The site on Rpo8, a DNA-directed RNA polymerase subunit from Caldisphaera, posed a problem of mixed chemistry. Its strands and loops set aromatic and aliphatic side chains among charges and exposed backbone, so an antibody had to cover greasy surface without stranding polar groups away from water.

Target sequence: MINIEAEVKEIIQSKLQGAKIVNASNGNTQIYFDLVQDMIKISEKDKIQIVIDENKPENLDIYDFCGHGYLVKPEEESRITILSLWGIIFQFEPPLGLKENTKYYLCLRKI

Starting antibody Fv: VH: EVKLVESGGGLVQPGGSRKLSCAASGFTFSDYDMAWVRQAPGKGPEWVAFINENGTLKYYADTVTGRFTISRENAKNTLYLEMSSLRSEDTAMYYCARESEDPEIKFAMAYWGQGTSVTVSS VL: DVVMTQTPLSLPVSLGDQASISCRSSQSHFFSDLSNFLHWYLQKPGQSPKLLIYKVSDRASGVPDRFSGSGSGTDFTLKISRVEAEDLGVYFCSQALLAPPTFGGGTKLEIK

Predicted complex (target, then binder):
Amino acid sequence: MINIEAEVKEIIQSKLQGAKIVNASNGNTQIYFDLVQDMIKISEKDKIQIVIDENKPENLDIYDFCGHGYLVKPEEESRITILSLWGIIFQFEPPLGLKENTKYYLCLRKI
Amino acid sequence: EVKLVESGGGLVQPGGSRKLSCAASGFTFSDYDMAWVRQAPGKGPEWVAFINENGTLKYYADTVTGRFTISRENAKNTLYLEMSSLRSEDTAMYYCARESEDPEIKFAMAYWGQGTSVTVSS
Amino acid sequence: DVVMTQTPLSLPVSLGDQASISCRSSQSHFFSDLSNFLHWYLQKPGQSPKLLIYKVSDRASGVPDRFSGSGSGTDFTLKISRVEAEDLGVYFCSQALLAPPTFGGGTKLEIK
């Protein structure tokens, strides 16, 4: 189980219609993710928690959303983690150590 | 055996409404993300909407946003598509679809129902 | 949206012929290589689509070895080495890398 707490630093308008890109960090990890169709209400300086695990979390109700997806490409090639939840992209720097051909839950909440 | 059975289609007037259902069996429904995919006559499939396992993440094609609502009742093993403000271009076969359980087959729609036809006729 | 363009739209063949179907994706950015998320479907008359090939070249369960897929970047090809009657129908490519997932317009494989 990977558990990251971070602060939203910036929200950028994306080229995708109805989408934004959220940048969050905690000094060790930089996070970029797509924010589509109002899936979560989020603002600069909000604190978020992201949990990533092969196993389904026991209590899904505490999260604003949970997705289930795959690495886009091996971390050795990208040198970052790029996780896709049905085409909704999450990026993490440095890499988190995720495996190819493995489906991960990514759950997110505002804290 | 994975089985998906759509229902609720039919003829509807422009501006009308329709609710489609998809009955799922042969797998643990609550463990899978689900989608609706439609196919107009003579055309390729068009992805319409996606819903995650517990319904907290939903995503719609731009062509249907604001008019269609995807939902699920995990206790009843049923996926829904509520359609409103229907237009002639919504005329299509509507399929309920599920991805493969094999993690090497990433996001491929491996299981499709037989479809239910929606015709929007002015 | 990523546009998937298939050629030809119609491919008339004789049984036993080789068939070749092309799929090209629109170029949008550094994610132009769709290899892990490029799939092929076959829709036989009166049926829903069925997964045929995944990850460019890997055959789905029960798909005979006369079907082969290839390609990289934005250009992909499906080949049938010896067409049989059961192979007739409409073939679709798809990408599932970027939201929304998109499909090609189809190639109808039919007897000439």

Every structure and binding effect described here was predicted by computation rather than measured. Residues are numbered sequentially along each chain, not by an antibody scheme.

## Mutant 1: heavy-chain 107

The first mutant had glutamine in place of heavy-chain Phe107, a CDR-H3 residue lying against target Gly69, Tyr70, Ser84, Leu85 and Trp86. Predicted affinity increased, and this became the working design. Glutamine still touched Tyr70 and Trp86 while hydrogen bonding to Ser84 and the Trp86 backbone, probably satisfying polar groups that a phenyl ring could only cover.

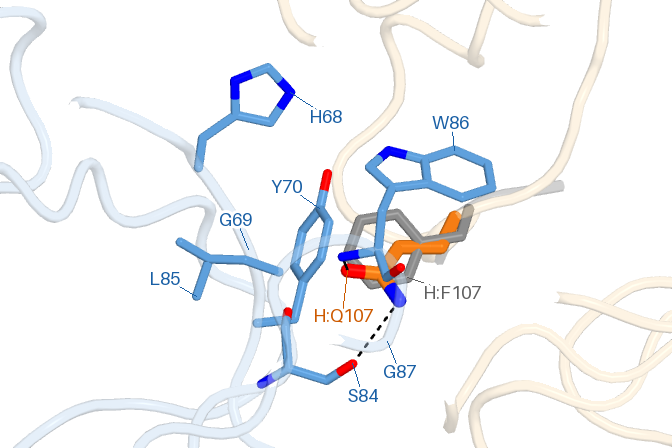
Glutamine (orange) in place of heavy-chain Phe107 (gray), with target residues including Tyr70, Ser84 and Trp86 in blue. Here and below, any dashes link polar atoms that lie close in one sampled model; the text counts only contacts that most of the models share.

## Mutant 2: heavy-chain 50 and 53

Tyrosines went in place of heavy-chain Phe50, which touched target Trp86, and heavy-chain Glu53, which salt-bridged target Lys56 and hydrogen bonded to His68 and Tyr105. The ranking hardly moved, and the working design stood. Tyr50 kept the tryptophan contact, while Tyr53 rested on target Lys56, Cys66 and Tyr105, perhaps offsetting the lost polar bonds.

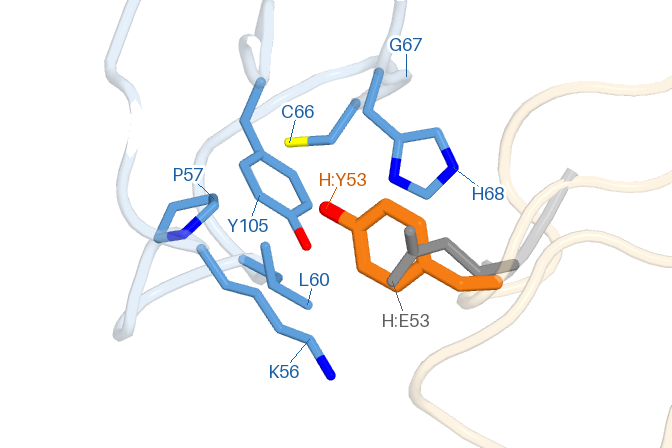
Tyrosine in place of heavy-chain Glu53, with target Lys56, Cys66 and Tyr105.

## Mutant 3: heavy-chain 33, 53 and 106, light-chain 30

The heavy chain took asparagine in place of Asp33 (bonded to target His68 and Trp86), aspartate in place of Glu53 (bonded to target Lys56, His68 and Tyr105) and phenylalanine in place of Lys106 (against target Tyr70 and Asn101). Tyrosine went in place of light-chain Phe30, which had no stable contact.

This mutant ranked better, and all four swaps were kept. Asn33 retained the His68 bond, Asp53 the Lys56 salt bridge, and Phe106 lay against Tyr70 and Asn101; Tyr30 found no lasting partner. Aromatic packing on target Tyr70 may have helped, but no swap was isolated.

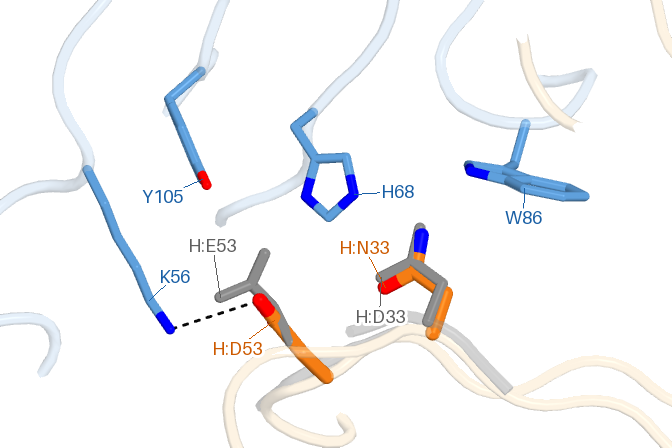
Aspartate and asparagine in place of heavy-chain Glu53 and Asp33, with target Lys56, His68 and Trp86.

## Mutant 4: heavy-chain 54 and 109

Phenylalanine went in place of heavy-chain Asn54, which bonded to the target's Cys66 backbone, and tryptophan in place of heavy-chain Met109, which touched target Trp86. Predicted affinity decreased. Trp109 kept that contact and Phe54 spread over target Lys56, Leu60, Cys66, Gly67 and Tyr105, but heavy-chain Asn33 and Asp53 lost their His68 and Lys56 links. The added packing apparently did not repay the polar losses.

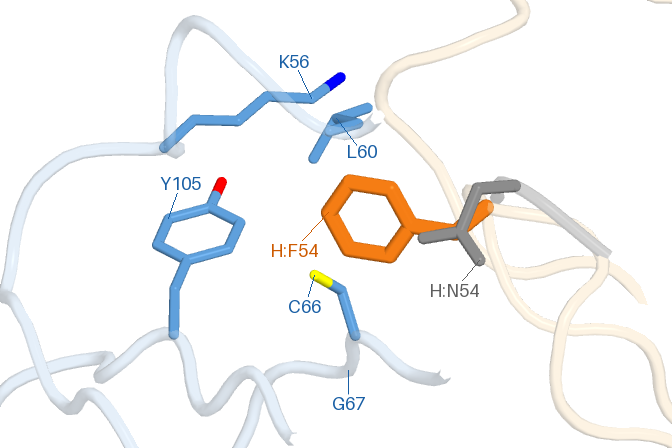
Phenylalanine in place of heavy-chain Asn54, with target Lys56, Leu60 and Cys66.

## Mutant 5: heavy-chain 54, 59 and 105, light-chain 99

The heavy chain received arginine in place of Asn54, glutamate in place of Tyr59 and valine in place of Ile105, with asparagine in place of light-chain Ala99. Ile105 had only grazed target Tyr70; the others bonded to the target backbone at Cys66, Trp86 and Gly87, respectively. The mutant ranked far worse. No reliable complex could be modelled, leaving the cause unresolved.

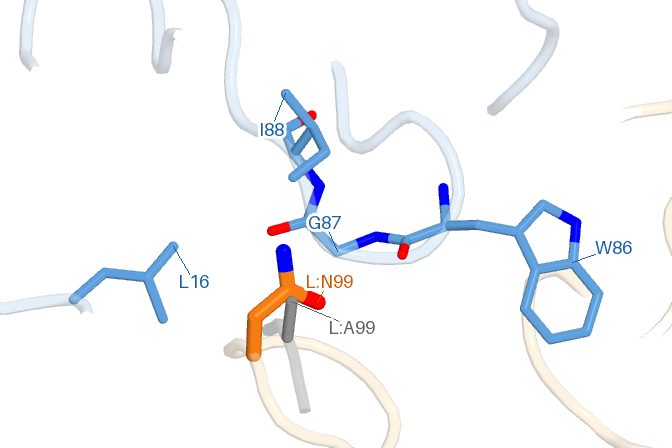
Asparagine in place of light-chain Ala99, overlaid on the earlier design's pose, with target Leu16, Trp86 and Gly87.

## Mutant 6: heavy-chain 33 and 99

Aspartate returned in place of heavy-chain Asn33, a partner of target His68, alongside tyrosine in place of heavy-chain Glu99, which hydrogen bonded to target His68 and Trp86. Predicted affinity decreased sharply. Asp33 still reached His68, but Tyr99 made no consistent contact, so losing glutamate's bonds to the two rings was the likelier cause.

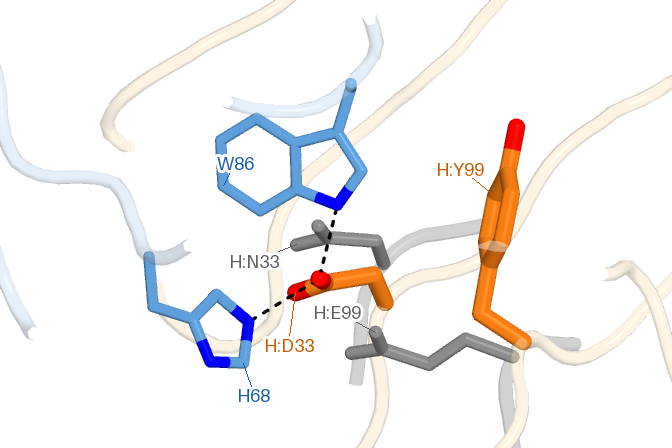
Tyrosine and aspartate in place of heavy-chain Glu99 and Asn33, with target His68 and Trp86.

## Mutant 7: heavy-chain 99 and 106

This mutant carried aspartate in place of heavy-chain Glu99, the link to target His68 and Trp86, and leucine in place of heavy-chain Phe106, which covered target Tyr70 and Asn101. It ranked worse. Asp99 touched Trp86 but made neither hydrogen bond, plausibly because it was one carbon too short. Leu106 lost Asn101 and may have shared the blame.

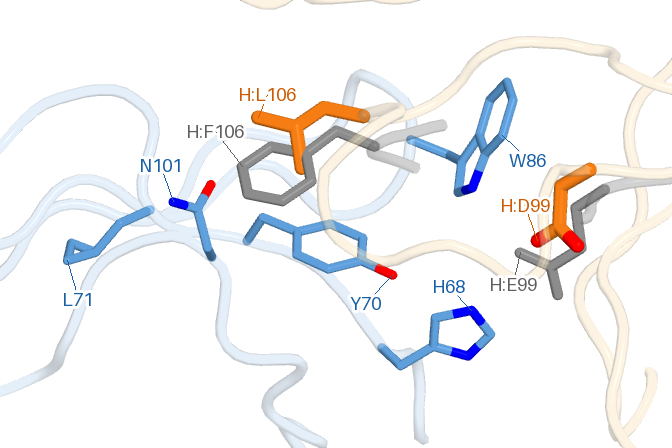
Aspartate and leucine in place of heavy-chain Glu99 and Phe106, with target His68, Tyr70 and Trp86.

## Mutant 8: light-chain 29 and 32

In CDR-L1, arginine went in place of light-chain His29 and leucine in place of light-chain Ser32, neither of which had steadily touched the target. Predicted affinity increased, and both swaps entered the working design. Arg29 lay on target Leu16, salt-bridged Asp34 and bonded to the Gly87 backbone, while Leu32 met target Val72 and Ile82. Either the charge pairing or the hydrophobic cover, or both, could explain the gain.

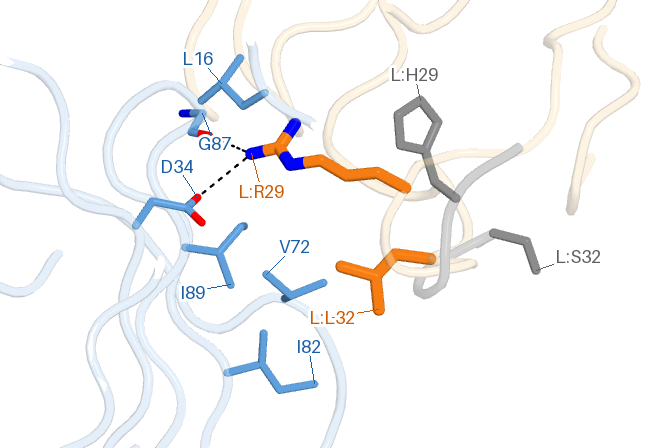
Arginine and leucine in place of light-chain His29 and Ser32, with target Leu16, Asp34, Val72 and Ile82.

## Mutant 9: heavy-chain 33 and 110

Alanine in place of heavy-chain Asn33, which bonded to target His68, came with aspartate in place of heavy-chain Ala110, which had no regular contact. The pair ranked far worse. Ala33 touched target Trp86 and Asp110 found no target partner. Heavy-chain Glu99 lost its His68 and Trp86 bonds, while heavy-chain Glu101 engaged target His68 and Lys103, suggesting that the added charge had rearranged CDR-H3.

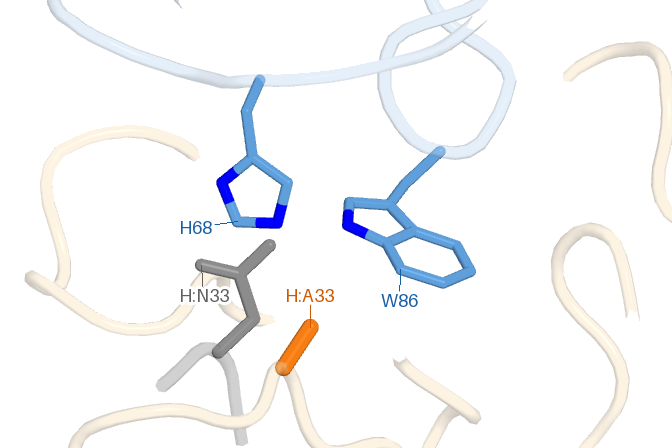
Alanine in place of heavy-chain Asn33, with target His68 and Trp86.

## Mutant 10: light-chain 97

Phenylalanine was tried in place of light-chain Leu97, which touched target Val72 and bonded through its backbone to target Ser84. Predicted affinity decreased. The ring kept both contacts and added target Ile89, but light-chain Arg29, Tyr30 and Leu32 lost their links to target Gly87, Asp34 and Ile82, respectively. The extra bulk probably displaced CDR-L1.

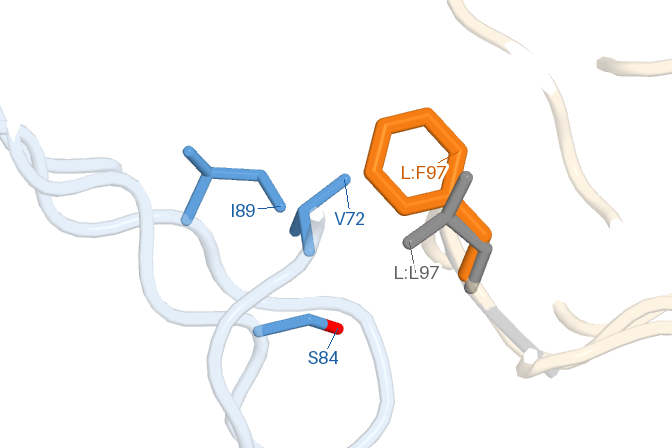
Phenylalanine in place of light-chain Leu97, with target Val72, Ser84 and Ile89.

## Mutant 11: heavy-chain 56, 107 and 109, light-chain 99

The heavy chain took isoleucine in place of Thr56 (bonded to the target's Cys66 backbone), phenylalanine in place of Gln107 (bonded to target Ser84 and Trp86) and tryptophan in place of Met109 (against Trp86). Threonine went in place of light-chain Ala99, which sat on target Gly87.

A large decrease in predicted affinity followed. All four still touched the target, and Thr99 added target Leu16, but Ile56 and Phe107 lacked their predecessors' hydrogen bonds. Undoing the first mutant's gain likely accounted for part of the drop.

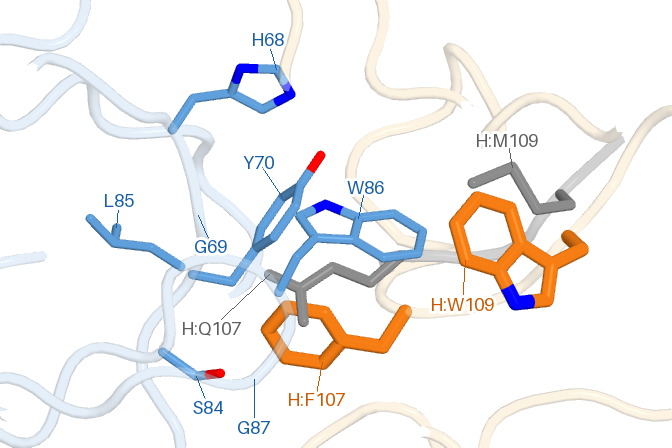
Phenylalanine and tryptophan in place of heavy-chain Gln107 and Met109, with target Tyr70, Ser84 and Trp86.

## Mutant 12: heavy-chain 58 and 107

Methionine went in place of heavy-chain Lys58, which skimmed target Val36, and arginine in place of heavy-chain Gln107, which engaged target Tyr70, Ser84 and Trp86. This ranked far worse. Met58 merely brushed target Gln37, Arg107 kept only packing on Trp86, and the salt bridges to target Lys56 disappeared. Arginine was probably a poor fit in length and charge, although it was not tested alone.

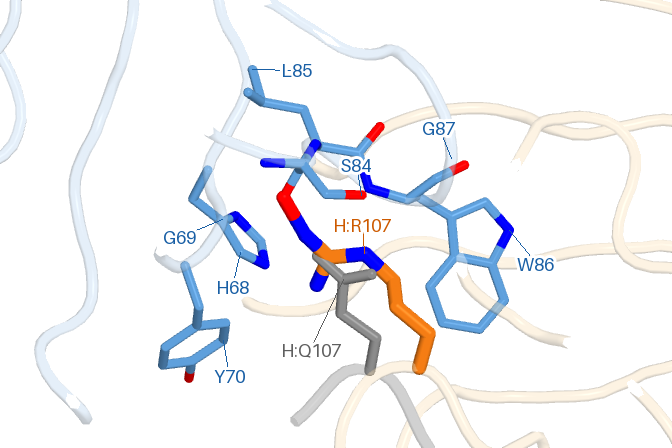
Arginine in place of heavy-chain Gln107, with target Tyr70, Ser84 and Trp86.

## Mutant 13: heavy-chain 106

The only swap was tryptophan in place of heavy-chain Phe106, the neighbour of target Tyr70 and Asn101. Predicted affinity was essentially unchanged, so phenylalanine stayed. The larger ring met the same residues while some light-chain contacts slipped, suggesting that extra size offered little here.

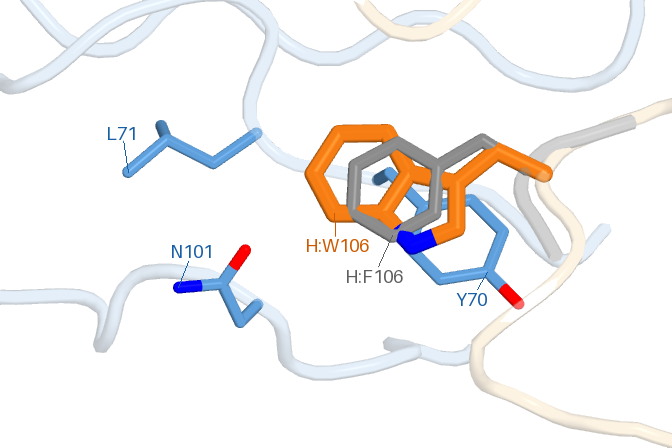
Tryptophan in place of heavy-chain Phe106, with target Tyr70, Leu71 and Asn101.

## Mutant 14: light-chain 29 and 96

Tyrosine went in place of light-chain Arg29, which held target Leu16, Asp34 and Gly87, and glutamine in place of light-chain Ala96, which touched target Trp86. The result ranked far worse than the working design. Tyr29 scarcely reached Leu16, and Gln96 had no settled contact. Losing arginine's polar bonds was a plausible cause, as was a lack of room for glutamine.

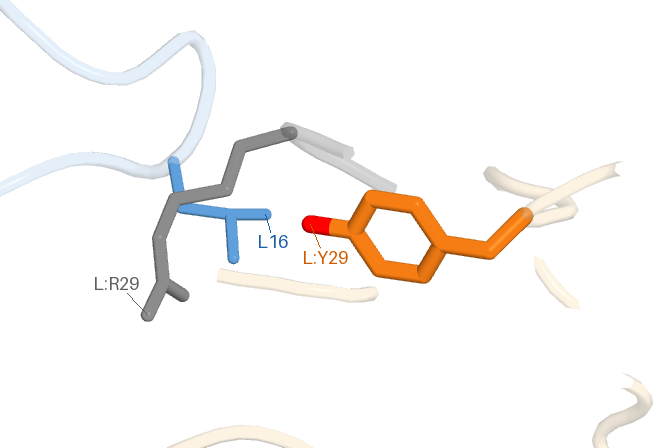
Tyrosine in place of light-chain Arg29, with target Leu16 and the old binder overlaid on the new pose.

## Mutant 15: heavy-chain 107

Aspartate was put in place of heavy-chain Gln107, whose amide bonded to target Ser84 and the Trp86 backbone. Predicted affinity decreased steeply. Asp107 still touched target Tyr70 and Trp86 and gained a salt bridge to target Lys103, but both hydrogen bonds vanished. The position seemed to need glutamine's reach and ability to donate a hydrogen bond.

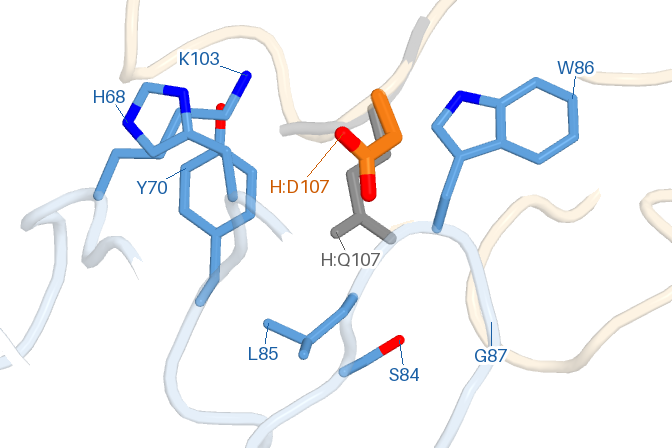
Aspartate in place of heavy-chain Gln107, with target Ser84, Trp86 and Lys103.

## Mutant 16: heavy-chain 33, 56 and 108, light-chain 96

The heavy chain received alanine in place of Asn33 (bonded to target His68), serine in place of Thr56 (on target Asp64, Phe65 and Cys66) and valine in place of Ala108 (grazing target Trp86). Glycine went in place of light-chain Ala96, another Trp86 contact.

The ranking stayed about level, and the working design was retained. Ala33 touched Trp86, Ser56 kept Phe65 and the Cys66 backbone bond, and Val108 and Gly96 made only glancing contact. Alanine's apparent harmlessness at heavy-chain 33 pointed to Asp110 as the trouble in mutant 9.

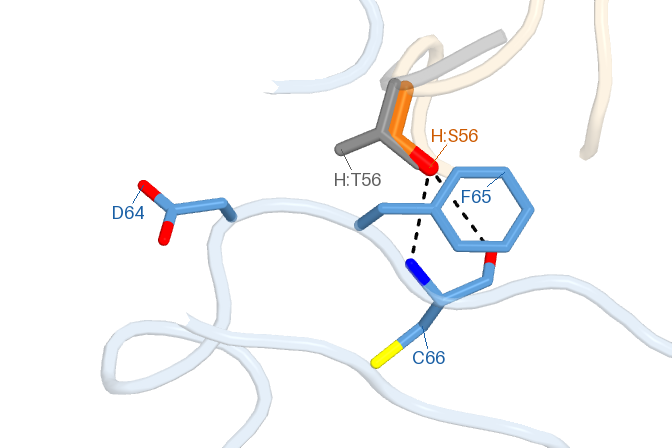
Serine in place of heavy-chain Thr56, with target Asp64, Phe65 and Cys66.

## What the predictions favored

The best design was mutant 8, which ranked far better than the start and had a confidently modelled interface. It carried heavy-chain Asn33, Asp53, Phe106 and Gln107 with light-chain Arg29, Tyr30 and Leu32.

Final sequence: VH: EVKLVESGGGLVQPGGSRKLSCAASGFTFSDYNMAWVRQAPGKGPEWVAFINDNGTLKYYADTVTGRFTISRENAKNTLYLEMSSLRSEDTAMYYCARESEDPEIFQAMAYWGQGTSVTVSS VL: DVVMTQTPLSLPVSLGDQASISCRSSQSRYFLDLSNFLHWYLQKPGQSPKLLIYKVSDRASGVPDRFSGSGSGTDFTLKISRVEAEDLGVYFCSQALLAPPTFGGGTKLEIK

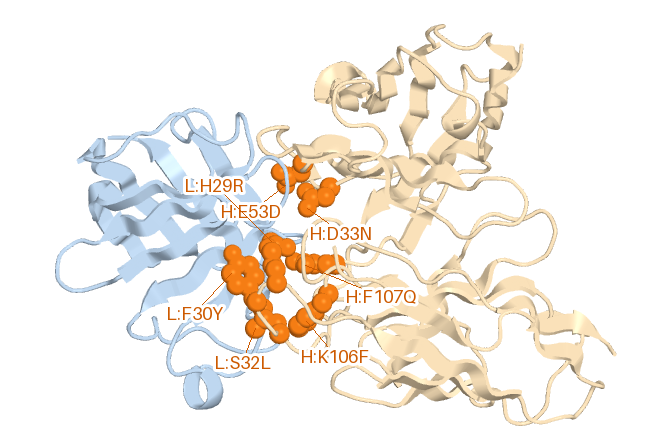
The final complex, with the target pale blue, the binder pale orange and side chains changed from the start as orange spheres.

The predictions favored surrounding target Trp86 with packing, from heavy-chain Trp47, Phe50 and Met109, while satisfying the polar groups nearby. The clearest preference was for glutamine's neutral amide at heavy-chain 107. Combined swaps also supported a full-length glutamate at heavy-chain 99 for target His68 and Trp86, an aromatic ring at heavy-chain 106 for target Tyr70, and small polar residues at heavy-chain 54 and 56 for the target's Cys66 backbone. On the light chain, they supported arginine at 29 facing target Asp34 and leucine at 32 over target Val72 and Ile82.

The predictions argued against charge at heavy-chain 107, phenylalanine at light-chain 97 and, less directly, an acid at heavy-chain 110. Added bulk or a new salt bridge generally failed to pay when it cost established hydrogen bonds.